The target is a PilZ domain-containing protein from unclassified Xanthomonadaceae.

Target sequence: MNSEYRKAPRRRLDFRLEVIDSMTESQVGEILDISATGLKIHSNRPLGIDALFQWRFLMPDTAQPEIVECGIQVIWANPADAGHYTMGVRFIQIGQEMRERLRHWCRQIPL

Starting minibinder sequence: NNEDNVEYGDFSASELAEFVRKFVERLRELIKNGLISEERIKKAAKFIRDFIKELAKKDEEEAEKILKELEEILQ

Co-folded model of the target and the binder:
């Protein structure tokens, strides 16, 4: 049985990938790392802890470029350089296929 | 096990009600101020109705109140 209860592997990005708010069409920030369960992002303002948002970003596996639409909950936010913030969010709504593609892609080069 | 399987996070009834209500209020403000397209309103409404259904499993009365509010802003 390959099902593990460990924290899902995270993969750091070394290219730019934006997260867009699907309601306002505005950029929320850039993704720092991804896992099958959530994102760490860099943004110019903190969002409220436990706030619920509908976001989207391009699937990073490049096999077939597709948009990941997801619901997220802000879990934490910390100050970063120059009045910016890093934030951790978890997926609270995401397509099963999209989650599995993220899991596979993250496993190739885990943190 | 169907074509569009979607996974949802785990929330208490009070957490879910608060999150859903805040989302609906934000949607109302965006619509009122003309800051969201009709296409995006439909997507946001579909997204939050799924969470209202999840809330109804835990607190039917609160879910009905929030759903009524949502439908009022979508008229």
């Amino acid at each position: 049985m390959n099902s593990e209860y460990r924290k899902a592997p995270r993969r750091r990005l070394d290219f730019r990938l934006e997260v867009i708010d699907s309601m306002t069409e505005s950029q929320v920030g850039e993704i720092l790392d991804i896992s099958a369960t959530g994102l760490k992002i860099h943004s110019n303002r903190p969002l409220g802890i436990d706030a619920l948002f509908q976001w989207r970003f391009l699937m990073p596996d490049t096999a077939q470029p597709e948009i990941v639409e997801c619901g997220i909950q802000v879990i934490w936010a910390n100050p970063a350089d120059a009045g910016h913030y890093t934030m951790g969010v978890r997926f609270i709504q995401i397509g099963q296929e999209m989650r599995e593609r993220l899991r596979h892609w993250c496993r190739q080069i885990p943190l | 096990n169907n074509e569009d399987n979607v996974e949802y996070g785990d929330f208490s009834a009070s957490e879910l009600a608060e999150f859903v209500r805040k989302f609906v209020e934000r949607l109302r403000e965006l619509i009122k101020n003309g800051l969201i397209s009709e296409e995006r309103i439909k997507k946001a409404a579909k997204f939050i109705r799924d969470f209202i259904k999840e809330l109804a499993k835990k607190d039917e009365e609160e879910a009905e109140k929030i759903l009524k509010e949502l439908e009022e802003i979508l008229q």

All structures and binding outcomes here are computed predictions, and none has been measured in an experiment.

For the R26Y variant, predicted affinity stays level with the baseline, which is the starting design. Arg26, in the binder's first helix, rests against target Phe53. Tyrosine keeps that contact and also reaches target Met23, as suits an aromatic ring among hydrophobic neighbors. Elsewhere, gains and losses may cancel: binder Phe23 trades target Met23 for Phe53, and binder Gly9 loses its backbone hydrogen bond to target Ile92. The mutation is not kept.

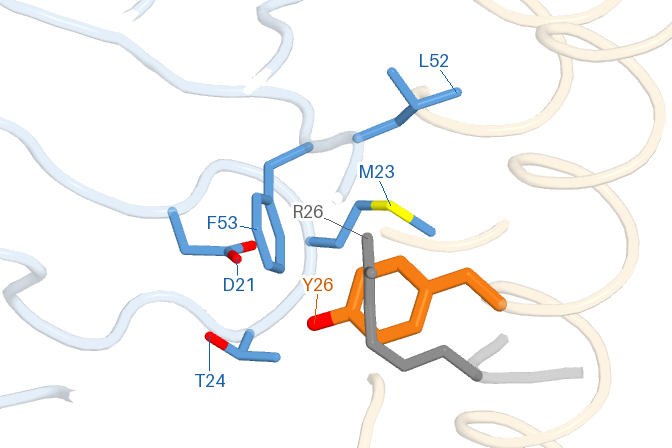
R26Y near target Asp21, Met23 and Phe53, with the old side chain in gray, the new one in orange and target residues in blue. Only one of the repeated predictions is pictured each time, with dashes for its possible hydrogen bonds; the text goes by what most predictions agree on, which may be fewer bonds.

If F23M and R26W are tested together, the variant should come out behind the baseline. The original first-helix residues cover target Met23 and Phe53, whereas the double mutant cannot be placed reliably on the target. Tryptophan may be too bulky here, but the two effects cannot be separated. Both mutations are dropped.

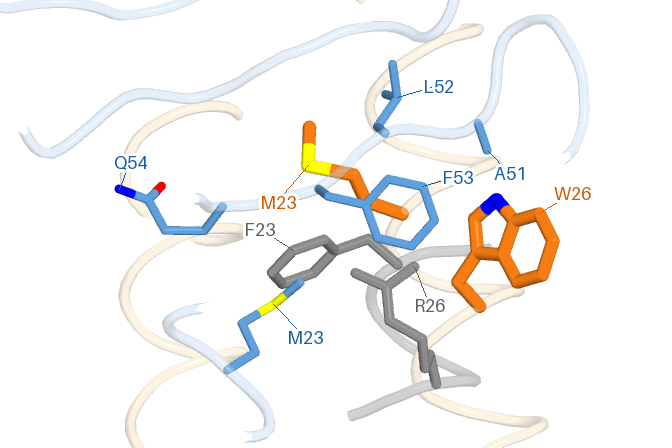
F23M and R26W near target Met23, Leu52 and Phe53.

For F11L, the predicted binding verdict is neutral. Phe11, in the loop after the binder's strand, lies against target Gln73 and Ile92. The smaller leucine retains only Ile92, while binder Tyr8 gains a hydrogen bond to target Gln93. An aliphatic side chain seems sufficient here, and the baseline is unchanged.

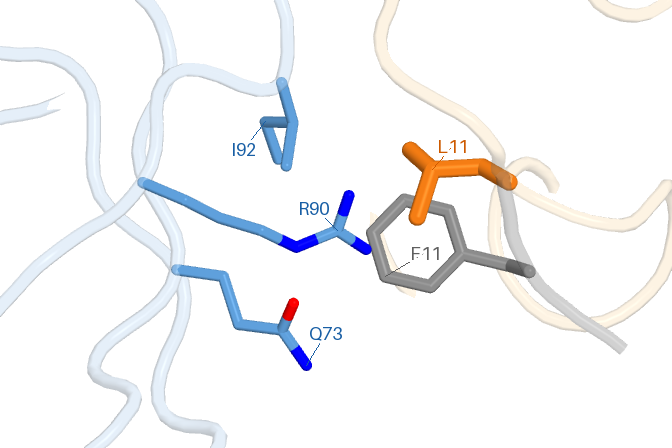
F11L near target Gln73, Arg90 and Ile92.

Under E7R, computed affinity holds steady. Glu7, in the binder's strand, hydrogen-bonds backbone to backbone with target Ile94 and forms a salt bridge with target Arg99. Arginine reverses the charge, loses both interactions and only grazes the target's strand. Binder Phe23 moves onto target Phe53 and Ile92, which might compensate. Glu7 stays.

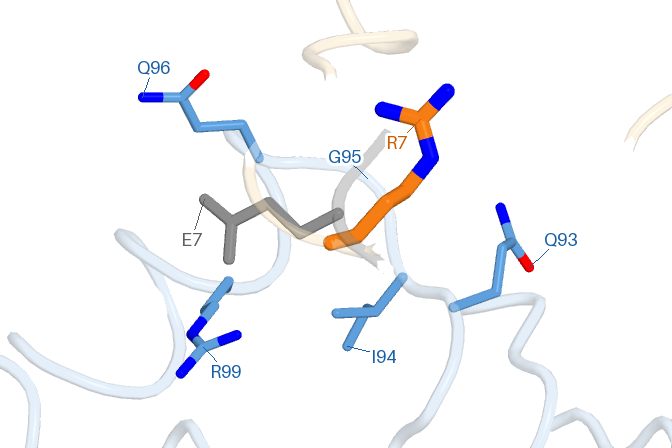
E7R near target Ile94, Gln96 and Arg99.

For the L27M variant, predicted affinity stays level. Leucine and methionine at this first-helix position both sit against target Met23, so one hydrophobic side chain appears to stand in for the other. The mutation is not carried forward.

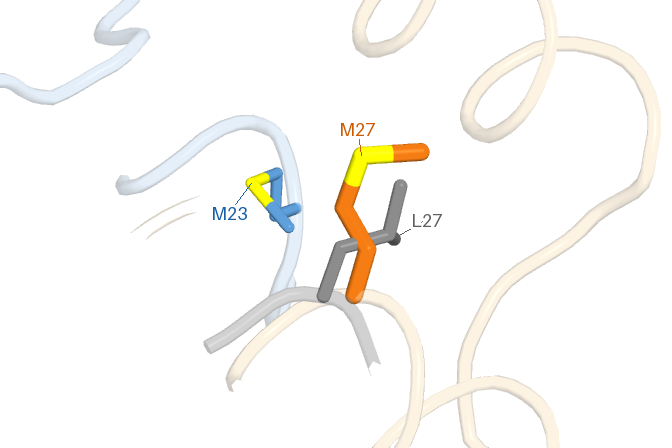
L27M beside target Met23.

If N5H is tested, it should come out even with the baseline. Asn5, in the loop before the binder's strand, makes a backbone hydrogen bond with target Gln96, while histidine has no lasting contact with the target. That bond seems to matter little at this stage, and the baseline stands.

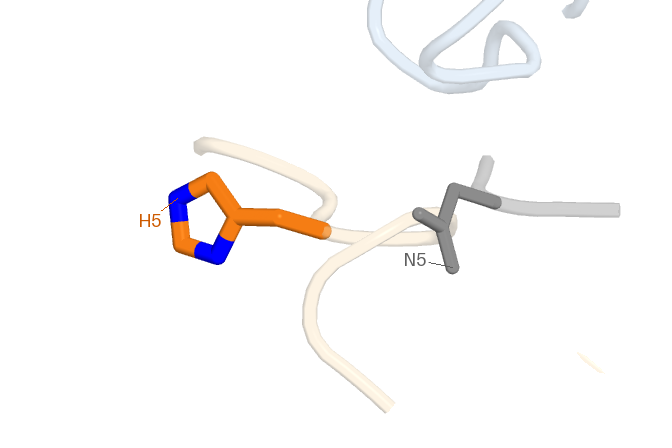
N5H, with the old binder overlaid on the new pose and no target residue near enough to draw.

For F23S, the modelled verdict is neutral. Binder Phe23 leans on target Met23, which the small, polar serine hardly reaches, and binder Leu27 also loses touch with that methionine. Removing this much hydrophobic surface would usually be costly, and the contacts do not explain why it is tolerated. Phe23 is retained.

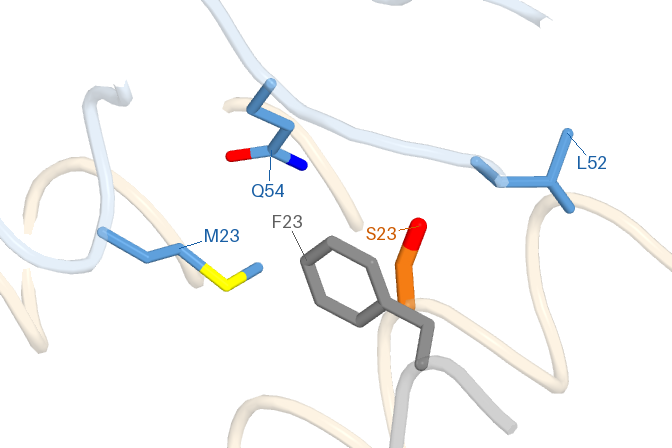
F23S near target Met23, Leu52 and Gln54.

Under D50H, predicted affinity goes down. Binder Asp50, in the second helix, only brushes target Gln93, yet the histidine variant has no dependable binding pose. So faint a contact does not account for the result, though losing the charge or adding a ring could disturb the binder itself. The mutation is discarded.

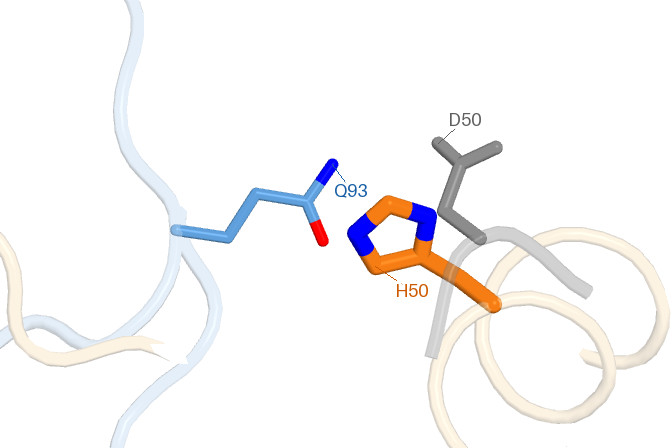
D50H beside target Gln93.

For the E7N variant, computed affinity matches the baseline. Asparagine gives up the backbone bond to target Ile94 and the salt bridge to Arg99, and merely skims target Arg90. Binder Asn5 and Gly9 lose their backbone bonds too. As with E7R, the strand pairing loosens without a penalty, suggesting that it is not what limits this baseline. E7N is set aside.

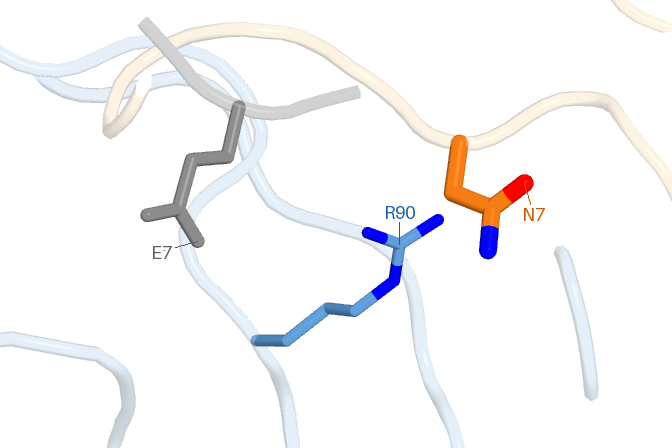
E7N near target Arg90, with the old binder overlaid on the new pose.

If F19I is tested, it should come out far ahead of the baseline. Phe19, in the first helix, touches target Asp50 and Leu52. Isoleucine contacts only Leu52, and binder Phe23 gains target Phe53, while binder Leu27 leaves target Met23. A compact branched side chain may fit the leucine better than a ring that also abuts a charged aspartate, letting the helix seat more comfortably. The Phe23 contact with Phe53 also appears in neutral steps, so it is unlikely to explain the gain alone. F19I enters the baseline.

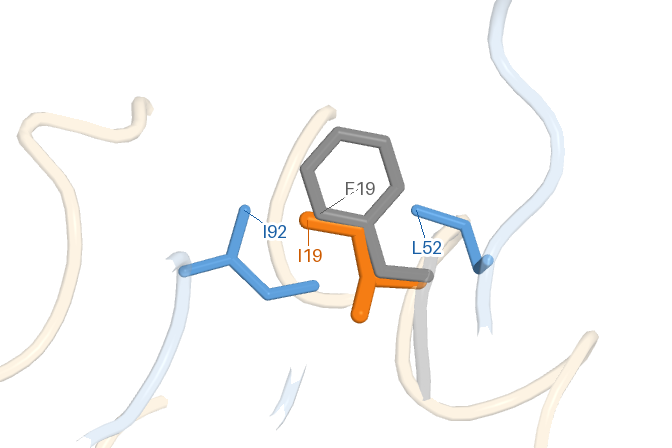
F19I near target Leu52 and Ile92, with the old binder overlaid on the new pose.

For N5H combined with R26Y, the predicted verdict is unfavorable. In the current baseline, binder Arg26 forms a salt bridge with target Asp21, which tyrosine replaces with an uncharged hydrogen bond while still covering target Met23 and Phe53. His5 keeps the backbone bond to target Gln96 but lacks the additional hydrogen bond made by Asn5. Each mutation is neutral in the starting design, so they may now be removing interactions that have become useful. Either could be responsible, and neither is kept.

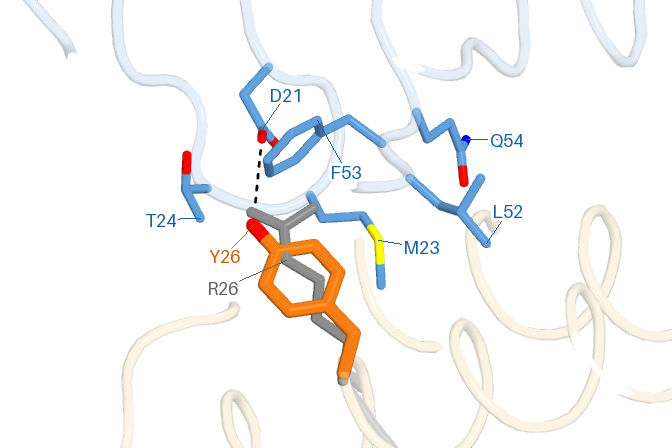
R26Y near target Asp21, Met23 and Phe53.

Under A44V, modelled affinity goes down. Ala44, in the second helix, sits against target Met23. Valine does too, but binder Ile36 loses its hold on that residue, and a new hydrogen bond from binder Arg26 to the backbone of target Leu52 does not make up the difference. The branched side chain probably crowds the space around the methionine, and valine also suits a helix less well. Ala44 stays.

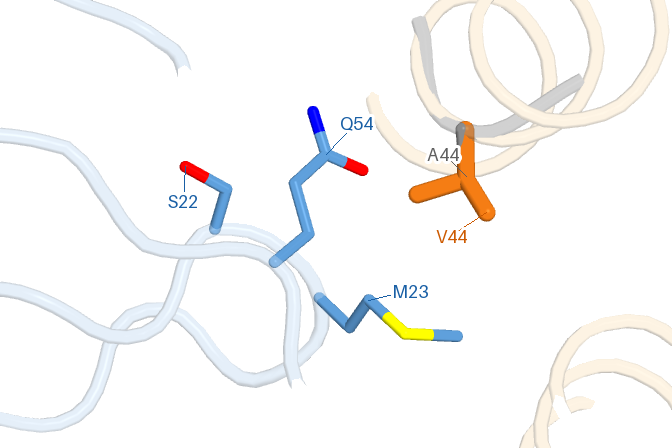
A44V near target Ser22, Met23 and Gln54.

For the K22R variant, predicted affinity rises. Lys22, in the first helix, lies along target Leu52. Arginine preserves that contact and adds a hydrogen bond to the backbone of target Asp50. The charge is the same, so the benefit plausibly comes from the reach and hydrogen-bond donors of the guanidinium group. K22R joins the baseline.

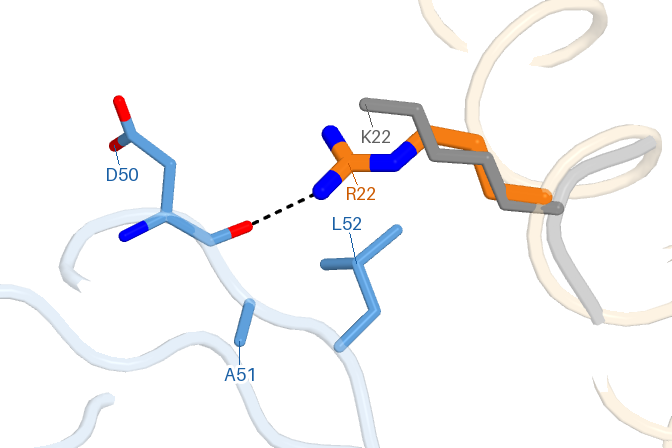
K22R near target Asp50, Ala51 and Leu52.

If V6Q is tested, it should come out ahead of the baseline. Val6, in the binder's strand, rests on target Gln93. Glutamine keeps the contact and adds a hydrogen bond, which valine's side chain cannot offer this polar neighbor. That better match appears to outweigh the loss of a salt bridge between binder Lys43 and target Glu69. V6Q is carried forward.

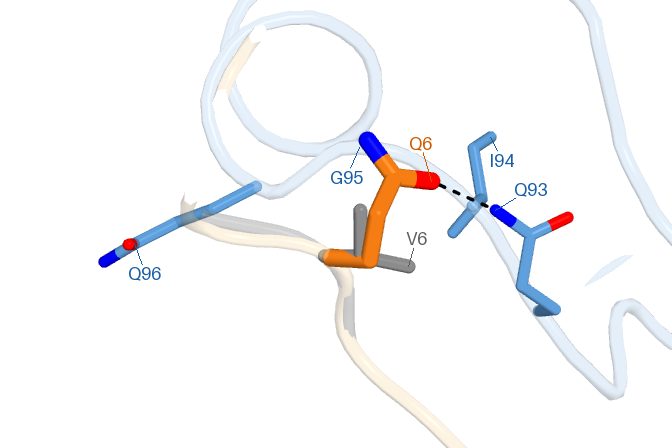
V6Q near target Gln93, Gly95 and Gln96.

For I36L, the predicted verdict is strongly unfavorable. Ile36, in the loop between the binder's helices, presses against target Met23, whereas leucine only grazes Met23 and Thr24. Binder Arg40 shifts its hydrogen bond from the backbone of target Ser22 to that of Thr24, and binder Phe47 gains contact with target Met23. The two isomers differ only in branching, so the fit here seems to depend closely on shape. Ile36 is retained.

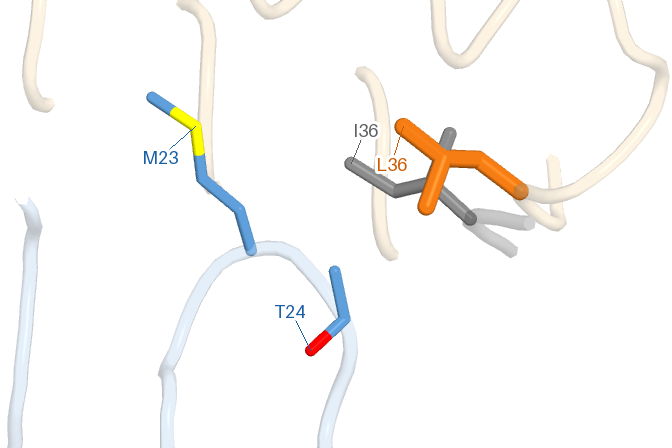
I36L near target Met23 and Thr24.

Under N5P together with K43G, computed affinity goes up. Pro5 preserves the backbone hydrogen bond to target Gln96, and its ring may stiffen the loop leading into the strand. Lys43, in the second helix, has no persistent target contact by this step, and glycine just brushes target Gln54. The contacts change too little to explain the gain, and neither mutation can be credited alone. Both enter the baseline.

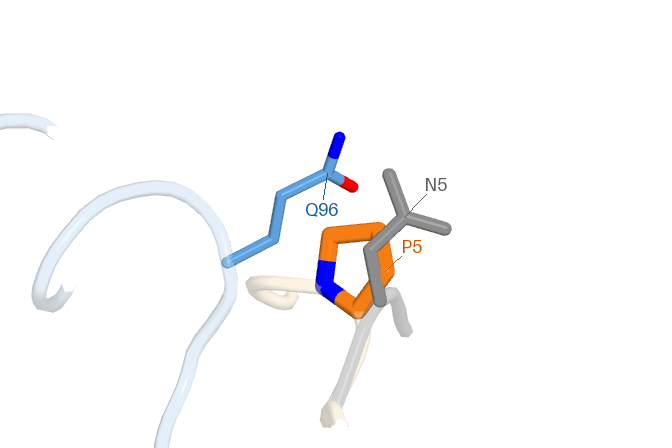
N5P beside target Gln96.

For the variant with N2F and G9P, predicted affinity falls. Asn2, near the binder's N-terminus, has no stable contact, and phenylalanine only skims target Lys7, Ala8 and Thr37. Pro9 touches target Ile92 but loses the backbone hydrogen bond that Gly9 makes with it, consistent with proline's missing amide hydrogen. The pose shifts and binder Asp4 loses its contacts with target Gly95, Gln96 and Glu97, although binder Arg40 gains a salt bridge to target Glu69. Disrupted strand pairing is a plausible cause, but N2F may contribute. Neither mutation is kept.

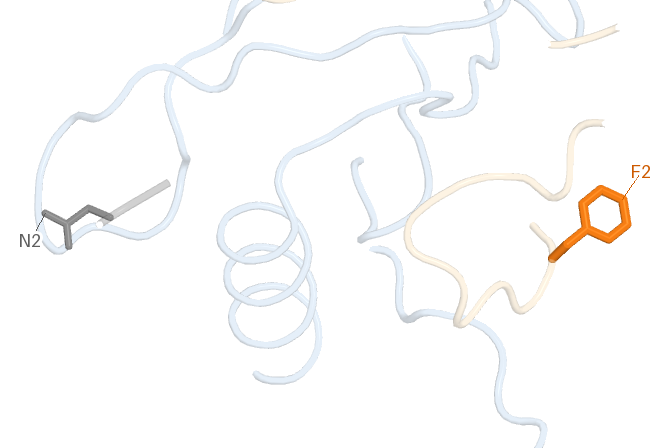
N2F, with the old binder overlaid on the new pose and no target residue near enough to draw.

The best design carries N5P, V6Q, F19I, K22R and K43G. It is predicted to bind far better than the starting design, and its interface is modelled with confidence.

Final sequence: NNEDPQEYGDFSASELAEIVRRFVERLRELIKNGLISEERIKGAAKFIRDFIKELAKKDEEEAEKILKELEEILQ

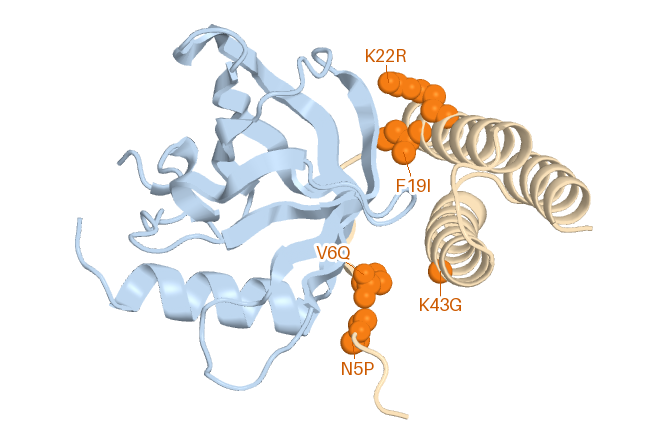
The final complex, with the target in pale blue, the binder in pale orange and the side chains that differ from the start as orange spheres.

The predictions favor a binder that pairs with the target's backbone from Ile92 to Gln96 while covering the hydrophobic side chains of target Met23, Leu52, Phe53 and Ile92. Binder Pro5, Glu7 and Gly9 supply the pairing, with Asp4 hydrogen-bonding to the target backbone just beyond it. Position 6 favors glutamine, which can hydrogen-bond to target Gln93. Glu7 also meets target Arg99, though that salt bridge is dispensable in the starting design.

On the binder's first helix, the predictions favor a compact hydrophobic isoleucine at 19 against target Leu52, and arginine at 22 to reach the backbone of target Asp50. Arginine at 26 suits both target Asp21 and Phe53. Around target Met23, they favor isoleucine at binder position 36 and a small alanine at 44. Binder Phe47 and Phe51 cover the surface around target Gln93, but their importance is untested. Positions 11, 23 and 27 each accept a substitution in the starting design.

The single mutations to avoid, by these predictions, are I36L above all, then A44V and D50H. The pairs F23M with R26W, N5H with R26Y, and N2F with G9P are also disfavored, without either partner being singled out.